The target is protein-arginine-phosphatase from Bacillales.

Target sequence: MILYRVLFVCTGNTCRSAMAEALFRHRLEQEGIKGIEIRSAGVAAIPGGSASEGAIKALAKRNIPGDTHVSKPLDENLVRSSDLILTMTGSHKKAVVHLFPFAMDRTFTLKEFVDDDPTADIYDPYGGDDTIYEACARELEEVLSRLLQKLREHADN

Starting binder: SEELREELKMMIEAFMRFAEALLMSYLEGVARGDPEADEDEFMESFLDDAKDHVNHLKEAIRRHQ

Modelled complex:
Amino acid sequence: MILYRVLFVCTGNTCRSAMAEALFRHRLEQEGIKGIEIRSAGVAAIPGGSASEGAIKALAKRNIPGDTHVSKPLDENLVRSSDLILTMTGSHKKAVVHLFPFAMDRTFTLKEFVDDDPTADIYDPYGGDDTIYEACARELEEVLSRLLQKLREHADN
Amino acid sequence: SEELREELKMMIEAFMRFAEALLMSYLEGVARGDPEADEDEFMESFLDDAKDHVNHLKEAIRRHQ
């Protein structure tokens, strides 16, 4: 039974949000946590695209298959069916809230949601080398560990 | 190729919708006197997003040779 739906959002749904989805889903599976569904979308995505090569390589280093990712444009159905919307940047958050004002109270940047001092973005690794993609994956892993901790704390209350 | 043309068209259209949403968010902030509605910050952020979009267009072109 799905009890909670988290949606990660970036621009194209081929790098940051695709990696965030894969990394967090993998982490939940490793922890044996059920009832949380993870999805991703892009504010400027085209449907049916693959994750970028750099994202796939970074996930492969962690034994996570990234070649099954299919990019999705953000739409009203995804927003309405999501309990928590986590964007990679402030620009993404502003766009989501403008397009779907009814979701304002459940839309945050990822770092805003997990940190007490939330101003930083997850920077786009696109156009960078494997080192830049690896740095992005490491940052996401650290932030996603704090996300899991925060979600567990809320469930205890 | 026709596949490349269609992909580029879809990417450009998606970016225009995103750019419009960002612009409208900025203008609404200006209208209500939001101190965070700063023109220089908006323009810098928009240019960063546009640069990222150009990089995505370049990759689509590379995939089609």

All structures here are computed, and every verdict on binding comes from the modelled interfaces rather than from measurement.

## Variant 1

A21F+E28A is a poorer predicted binder than the starting design. On the binder's first helix, Ala21 rests against target Ala95, His98 and Leu99, while Glu28 only grazes His98. The variant has no reliable placement on the target, possibly because a phenyl ring cannot fit where a methyl group sat.

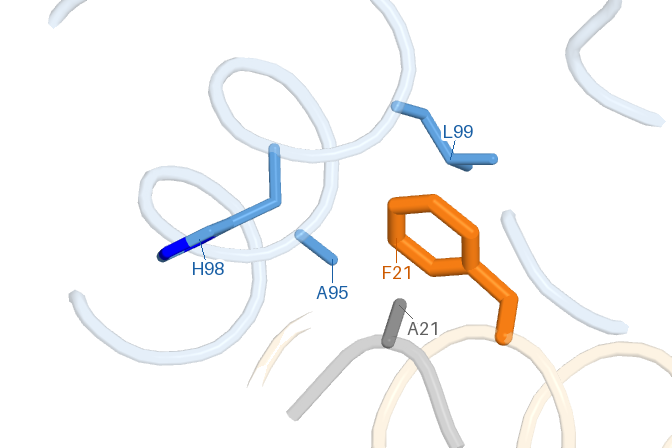
A21F beside target Ala95, His98 and Leu99, with the old side chain gray, the new one orange and target residues blue. Here and below, any dashes link polar atoms that lie close in one sampled model; the text counts only contacts that most of the models share.

## Variant 2

The predicted effect of A21Y+L22V is negative. Position 21 again receives a ring, while valine shortens the side chain that lay against target Ser91. The complex is too uncertain to distinguish crowding from lost packing.

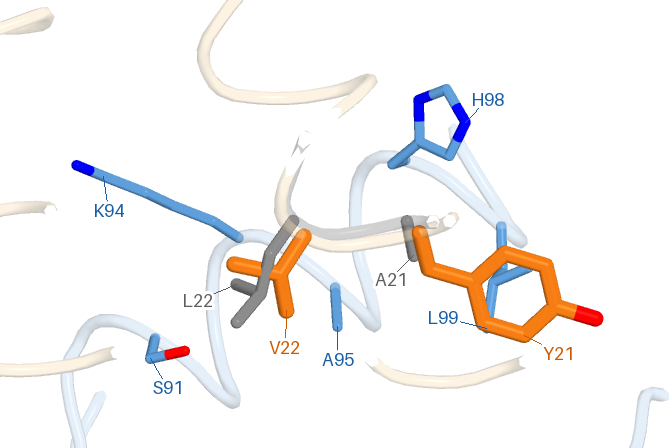
A21Y+L22V with target Ser91, Lys94, Ala95, His98 and Leu99.

## Variant 3

A14I+A21K+L22M is expected to be a weaker binder. Two alanines grow, one facing target Ala44 and the other the largely nonpolar patch around Ala95, where a lysine charge may be poorly accommodated. No dependable binding mode emerges to test that interpretation.

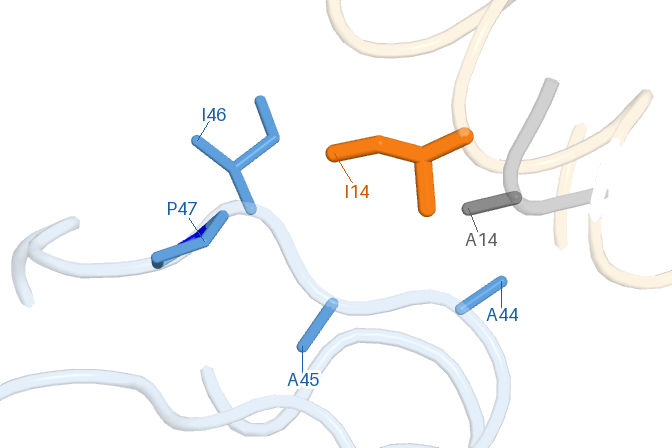
A14I near target Ala44, Ala45, Ile46 and Pro47.

## Variant 4

E7L+M24N+H56D leaves predicted binding essentially unchanged and is not retained. Leu7 and Asn24 preserve the contacts with target Ile46 and His98, respectively. On the second helix, Asp56 nearly loses the histidine's contact with target Tyr126, and binder Glu59 stops hydrogen bonding to that residue, suggesting that these interactions are dispensable.

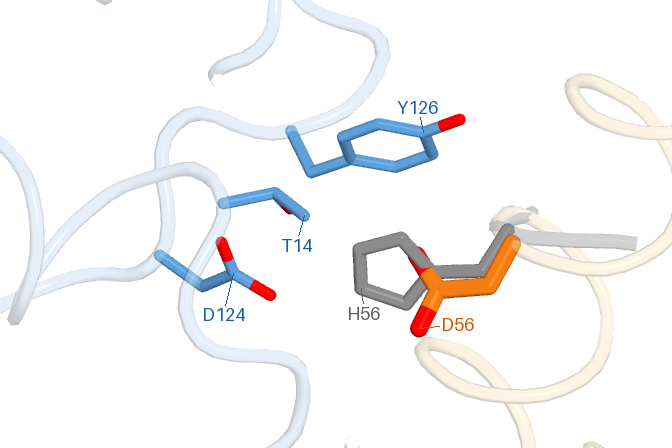
H56D with target Thr14, Asp124 and Tyr126.

## Variant 5

For E7R+E59N the predicted effect is neutral, so the starting sequence remains the working design. Arg7 lies against target Ile46 as glutamate did, despite the reversed charge. The shorter Asn59 keeps one hydrogen bond to target Tyr126 but gives up the packing and the backbone hydrogen bond.

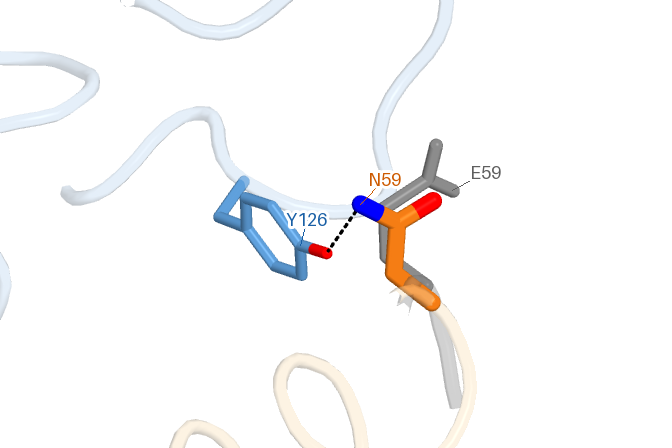
E59N beside target Tyr126.

## Variant 6

F15V+A21Y is a poorer predicted binder, with no well-defined docking position. Binder Phe15 only brushed target Ala44, so suspicion falls on the bulk at position 21. Every replacement of Ala21 so far accompanies a decline, although none occurs alone.

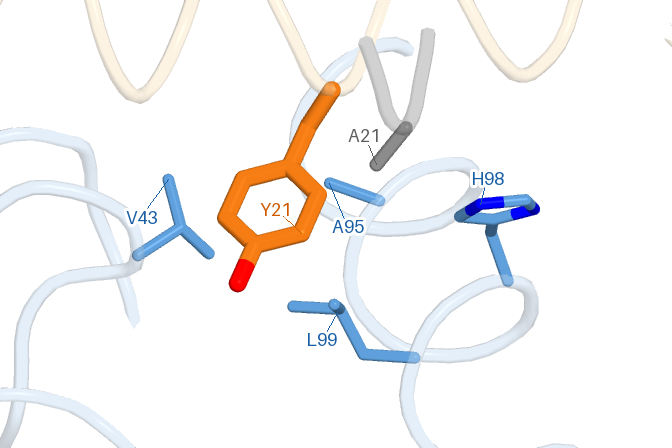
A21Y with target Val43, Ala95, His98 and Leu99.

## Variant 7

E41D+D52E is expected to be a stronger binder and becomes the working design. Position 41 makes no stable target contact in either form. Asp52, on the second helix, lay against the similarly charged target Asp124. Glu52 keeps that neighbor but adds a hydrogen bond to target Thr11 and a salt bridge with Arg16. Its extra methylene plausibly brings the carboxylate within reach of these partners, though the mutation is not isolated.

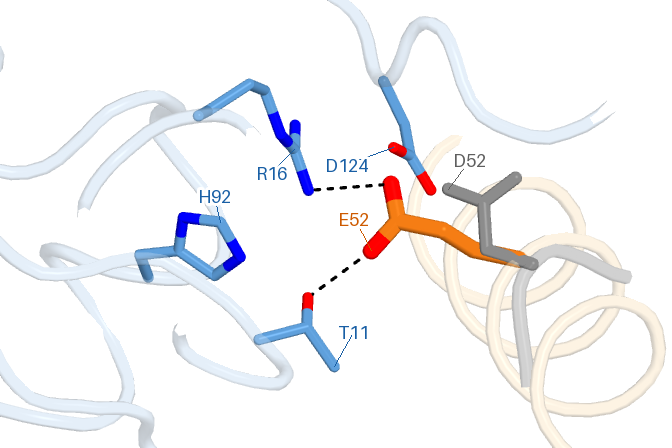
D52E among target Thr11, Arg16, His92 and Asp124.

## Variant 8

The predicted effect of A14K+F15Q+E59L is strongly negative. Lysine brings a charge toward target Ala44, glutamine replaces a ring that may support the binder's fold, and leucine cannot reproduce Glu59's side-chain hydrogen bonding to target Tyr126. Without a credible model of the complex, the cause stays open.

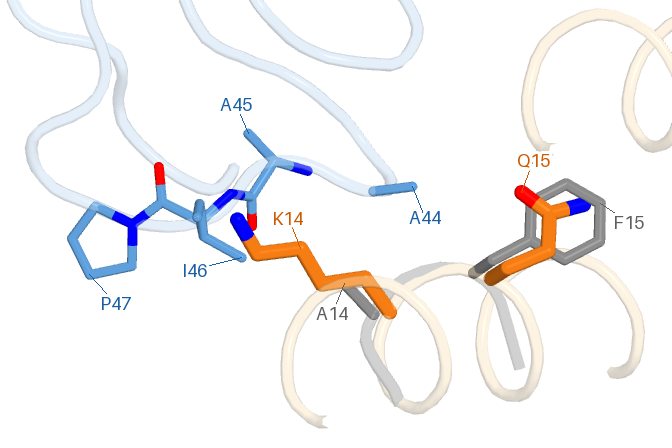
A14K+F15Q, overlaid on the earlier design's pose, near target Ala44, Ala45, Ile46 and Pro47.

## Variant 9

E7D+A14R is expected to bind about as well as the working design and is set aside. Asp7 touches target Ile46 more than glutamate did. Arg14 keeps the contact with target Ala44, reaches Pro73 and hydrogen bonds to the Ala45 backbone, while binder His56 loses its packing on target Tyr126. Position 14 can therefore hold a long cation, so size or charge there cannot alone explain the earlier declines.

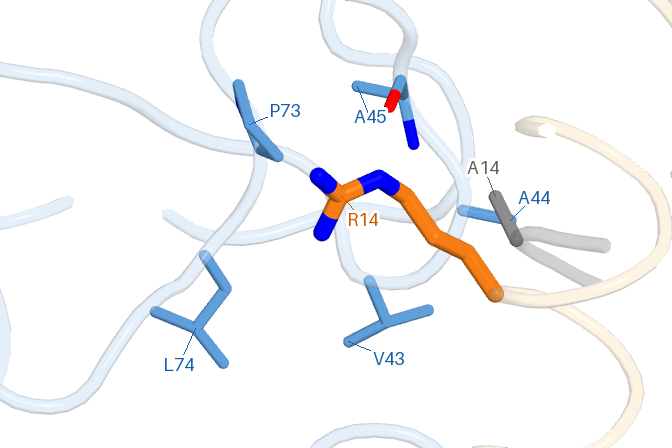
A14R with target Val43, Ala44, Ala45, Pro73 and Leu74.

## Variant 10

S25Q+E52D is a much poorer predicted binder. Glutamine enlarges a binder residue at the edge of target Lys94 and His98, and aspartate shortens the side chain that reached target Thr11 and Arg16. The docking becomes uncertain, leaving the two contributions unresolved.

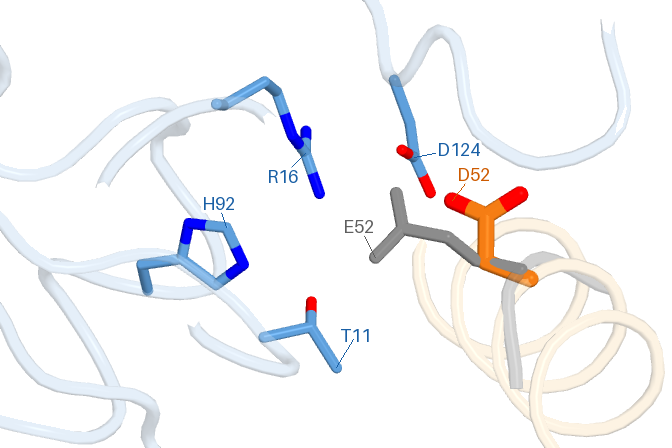
E52D with target Thr11, Arg16, His92 and Asp124.

## Variant 11

M10L+F18V is expected to be a weaker binder. Met10 covered target Ile46 and Pro47, and Phe18 spanned target Val43, Ser91, His92 and Ala95. Valine probably cannot fill the space left by that ring, but no reliable complex is available to show it.

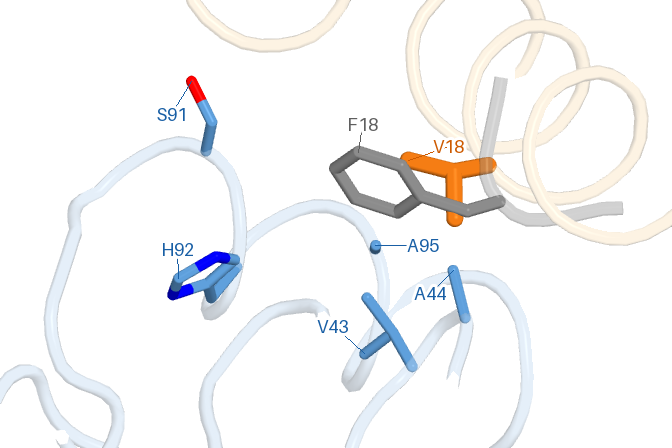
F18V facing target Val43, Ala44, Ser91, His92 and Ala95.

## Variant 12

The predicted effect of M24E+H56L is positive, and both mutations enter the working design. Glu24 rests on target His98 as methionine did. Position 56 changes partners, from target Tyr126 to Gly12, and binder Glu7 regains contact with target Ile46. Glycine has no side chain, so leucine may fit closely against the loop there, although Glu24 could share the credit.

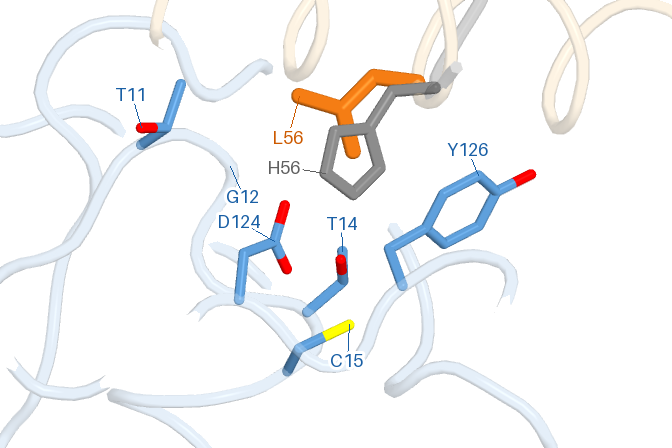
H56L with target Thr11, Gly12, Thr14, Cys15, Asp124 and Tyr126.

## Variant 13

S25H+S45D+A60I is a poorer predicted binder. His25 now lies against target Lys94, Asp45 forms a salt bridge with that lysine and contacts Ser91, and Ile60 reaches target Ile46. All three engage the target more than their predecessors, while binder Phe18 loses contact with Ser91. These contacts do not readily explain the decline.

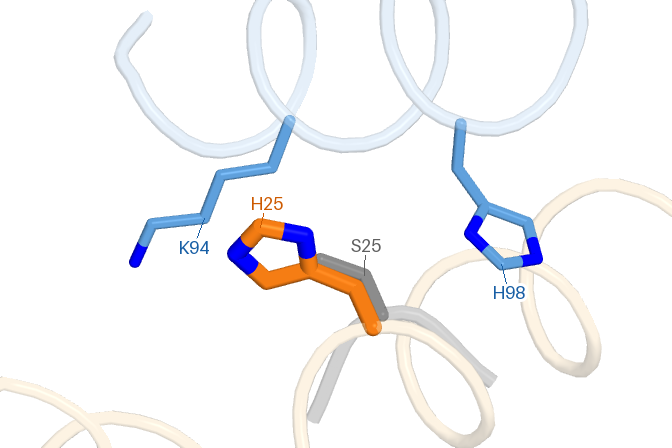
S25H beside target Lys94 and His98.

## Variant 14

M10L+L22W+E59M is expected to be a far weaker binder. It alters the binder's packing at three sites: target Ile46 and Pro47, Ser91, and Tyr126. Tryptophan may be too large at position 22, and leucine may lack methionine's reach at position 10, but the modelled placement is too doubtful to decide.

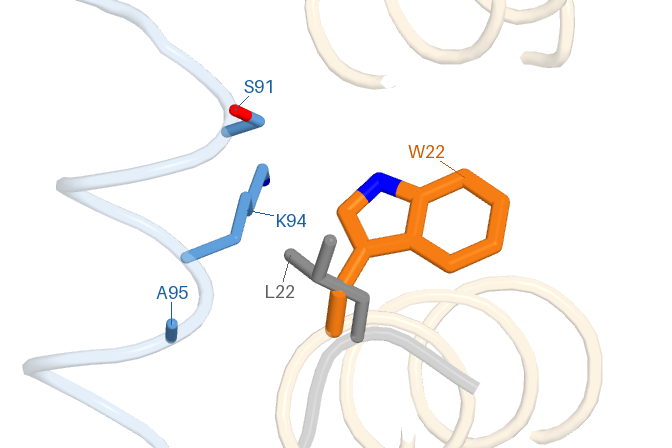
L22W near target Ser91, Lys94 and Ala95.

## Variant 15

With M10K+E28N the predicted effect is negative. Lys10 loses target Pro47 and only skims Ile46, while Asn28 gives up an already marginal contact with target His98. Together with the two declines involving M10L, this suggests that methionine's flexible, nonpolar chain suits this loop.

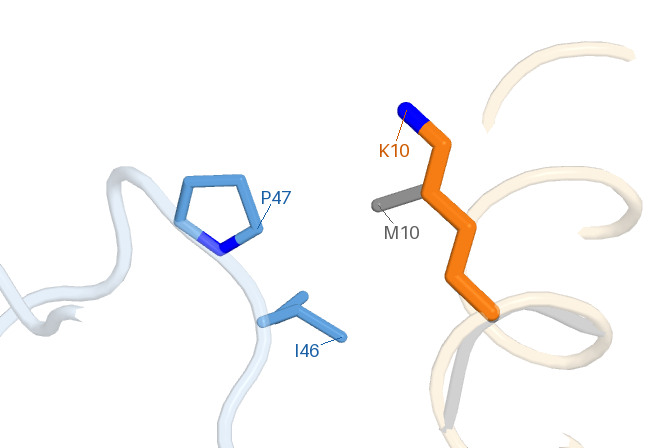
M10K beside target Ile46 and Pro47.

## Variant 16

L22Y+D49I+E52D is a much better predicted binder and becomes the working design. Tyr22 lies against target Ala95 and His98, whereas leucine touched Ser91. Ile49 trades aspartate's hydrogen bond to Ser91 for packing across target Val43, Ser91 and His92, plausibly sparing the cost of burying a charge.

Asp52 keeps the hydrogen bond to target Thr11 and the salt bridge with Arg16, and adds a hydrogen bond to His92. The reach needed at position 52 thus seems to depend on the surrounding residues. Elsewhere, binder Asp41 pairs with target Lys94, Ser25 hydrogen bonds to the target His98 backbone, and Phe18 exchanges target Ser91 for Leu99. Binder Glu7 and Ala14 lose their contacts. The pattern suggests a reseating of the binder that cannot be credited to one mutation.

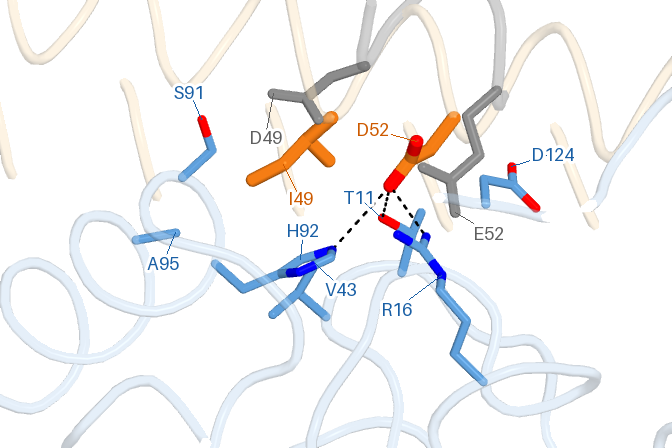
E52D+D49I with target Thr11, Arg16, Val43, Ser91, His92, Ala95 and Asp124.

## Variant 17

Y22I+N55Y is expected to be a weaker binder and is not kept. Ile22 retains target Ala95 and His98 and adds Leu99. Tyr55 contacts target Tyr126 as asparagine did, but binder Lys58 loses that contact. Isoleucine may cover His98 less well than a flat ring, though the contacts offer no clear explanation.

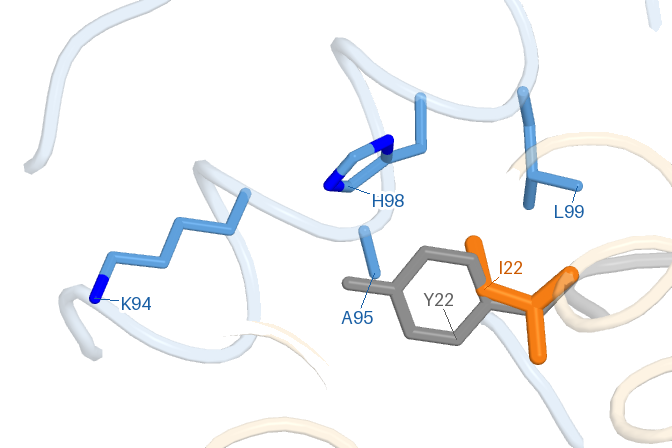
Y22I with target Lys94, Ala95, His98 and Leu99.

## The resulting design

Variant 16 is the best design overall, a far better predicted binder than the start, with a confidently modelled interface. It carries L22Y+M24E+E41D+D49I+H56L, position 52 having returned to aspartate.

Final sequence: SEELREELKMMIEAFMRFAEAYLESYLEGVARGDPEADEDDFMESFLDIAKDHVNLLKEAIRRHQ

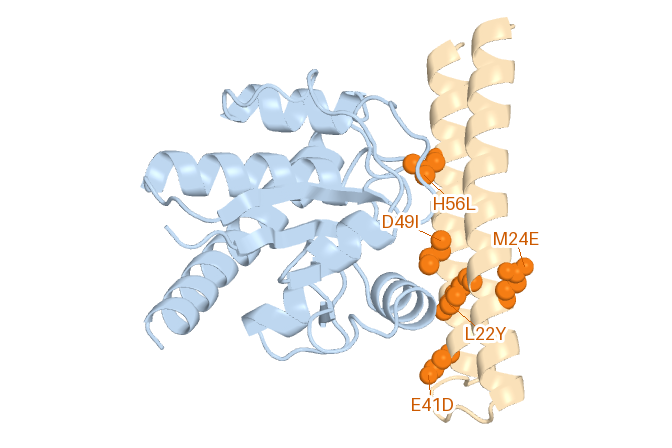
The final complex, with the target pale blue, the binder pale orange and side chains that differ from the start as orange spheres.

The predictions favor a hydrophobic center in which binder Phe18, Tyr22 and Ile49 cover target Val43, Ala44 and the helix running from Ser91 to Leu99. On either side, they favor methionines at binder positions 10 and 11 against target Ile46, and leucine at 56 against target Gly12. The main polar anchor is a carboxylate at binder position 52 that reaches target Thr11 and Arg16, despite nearby Asp124. Binder Asp41 and Asp48 add polar contacts with target Lys94 and Ser91, respectively, while binder positions 55, 58 and 59 border target Tyr126.

Binder position 7 appears tolerant. The predictions disfavor enlarging binder Ala21 or Ser25, shrinking Phe18, replacing Met10, and placing leucine or methionine at 59, although each warning rests on combined mutations. They also show that added contacts, even a salt bridge, need not improve expected binding.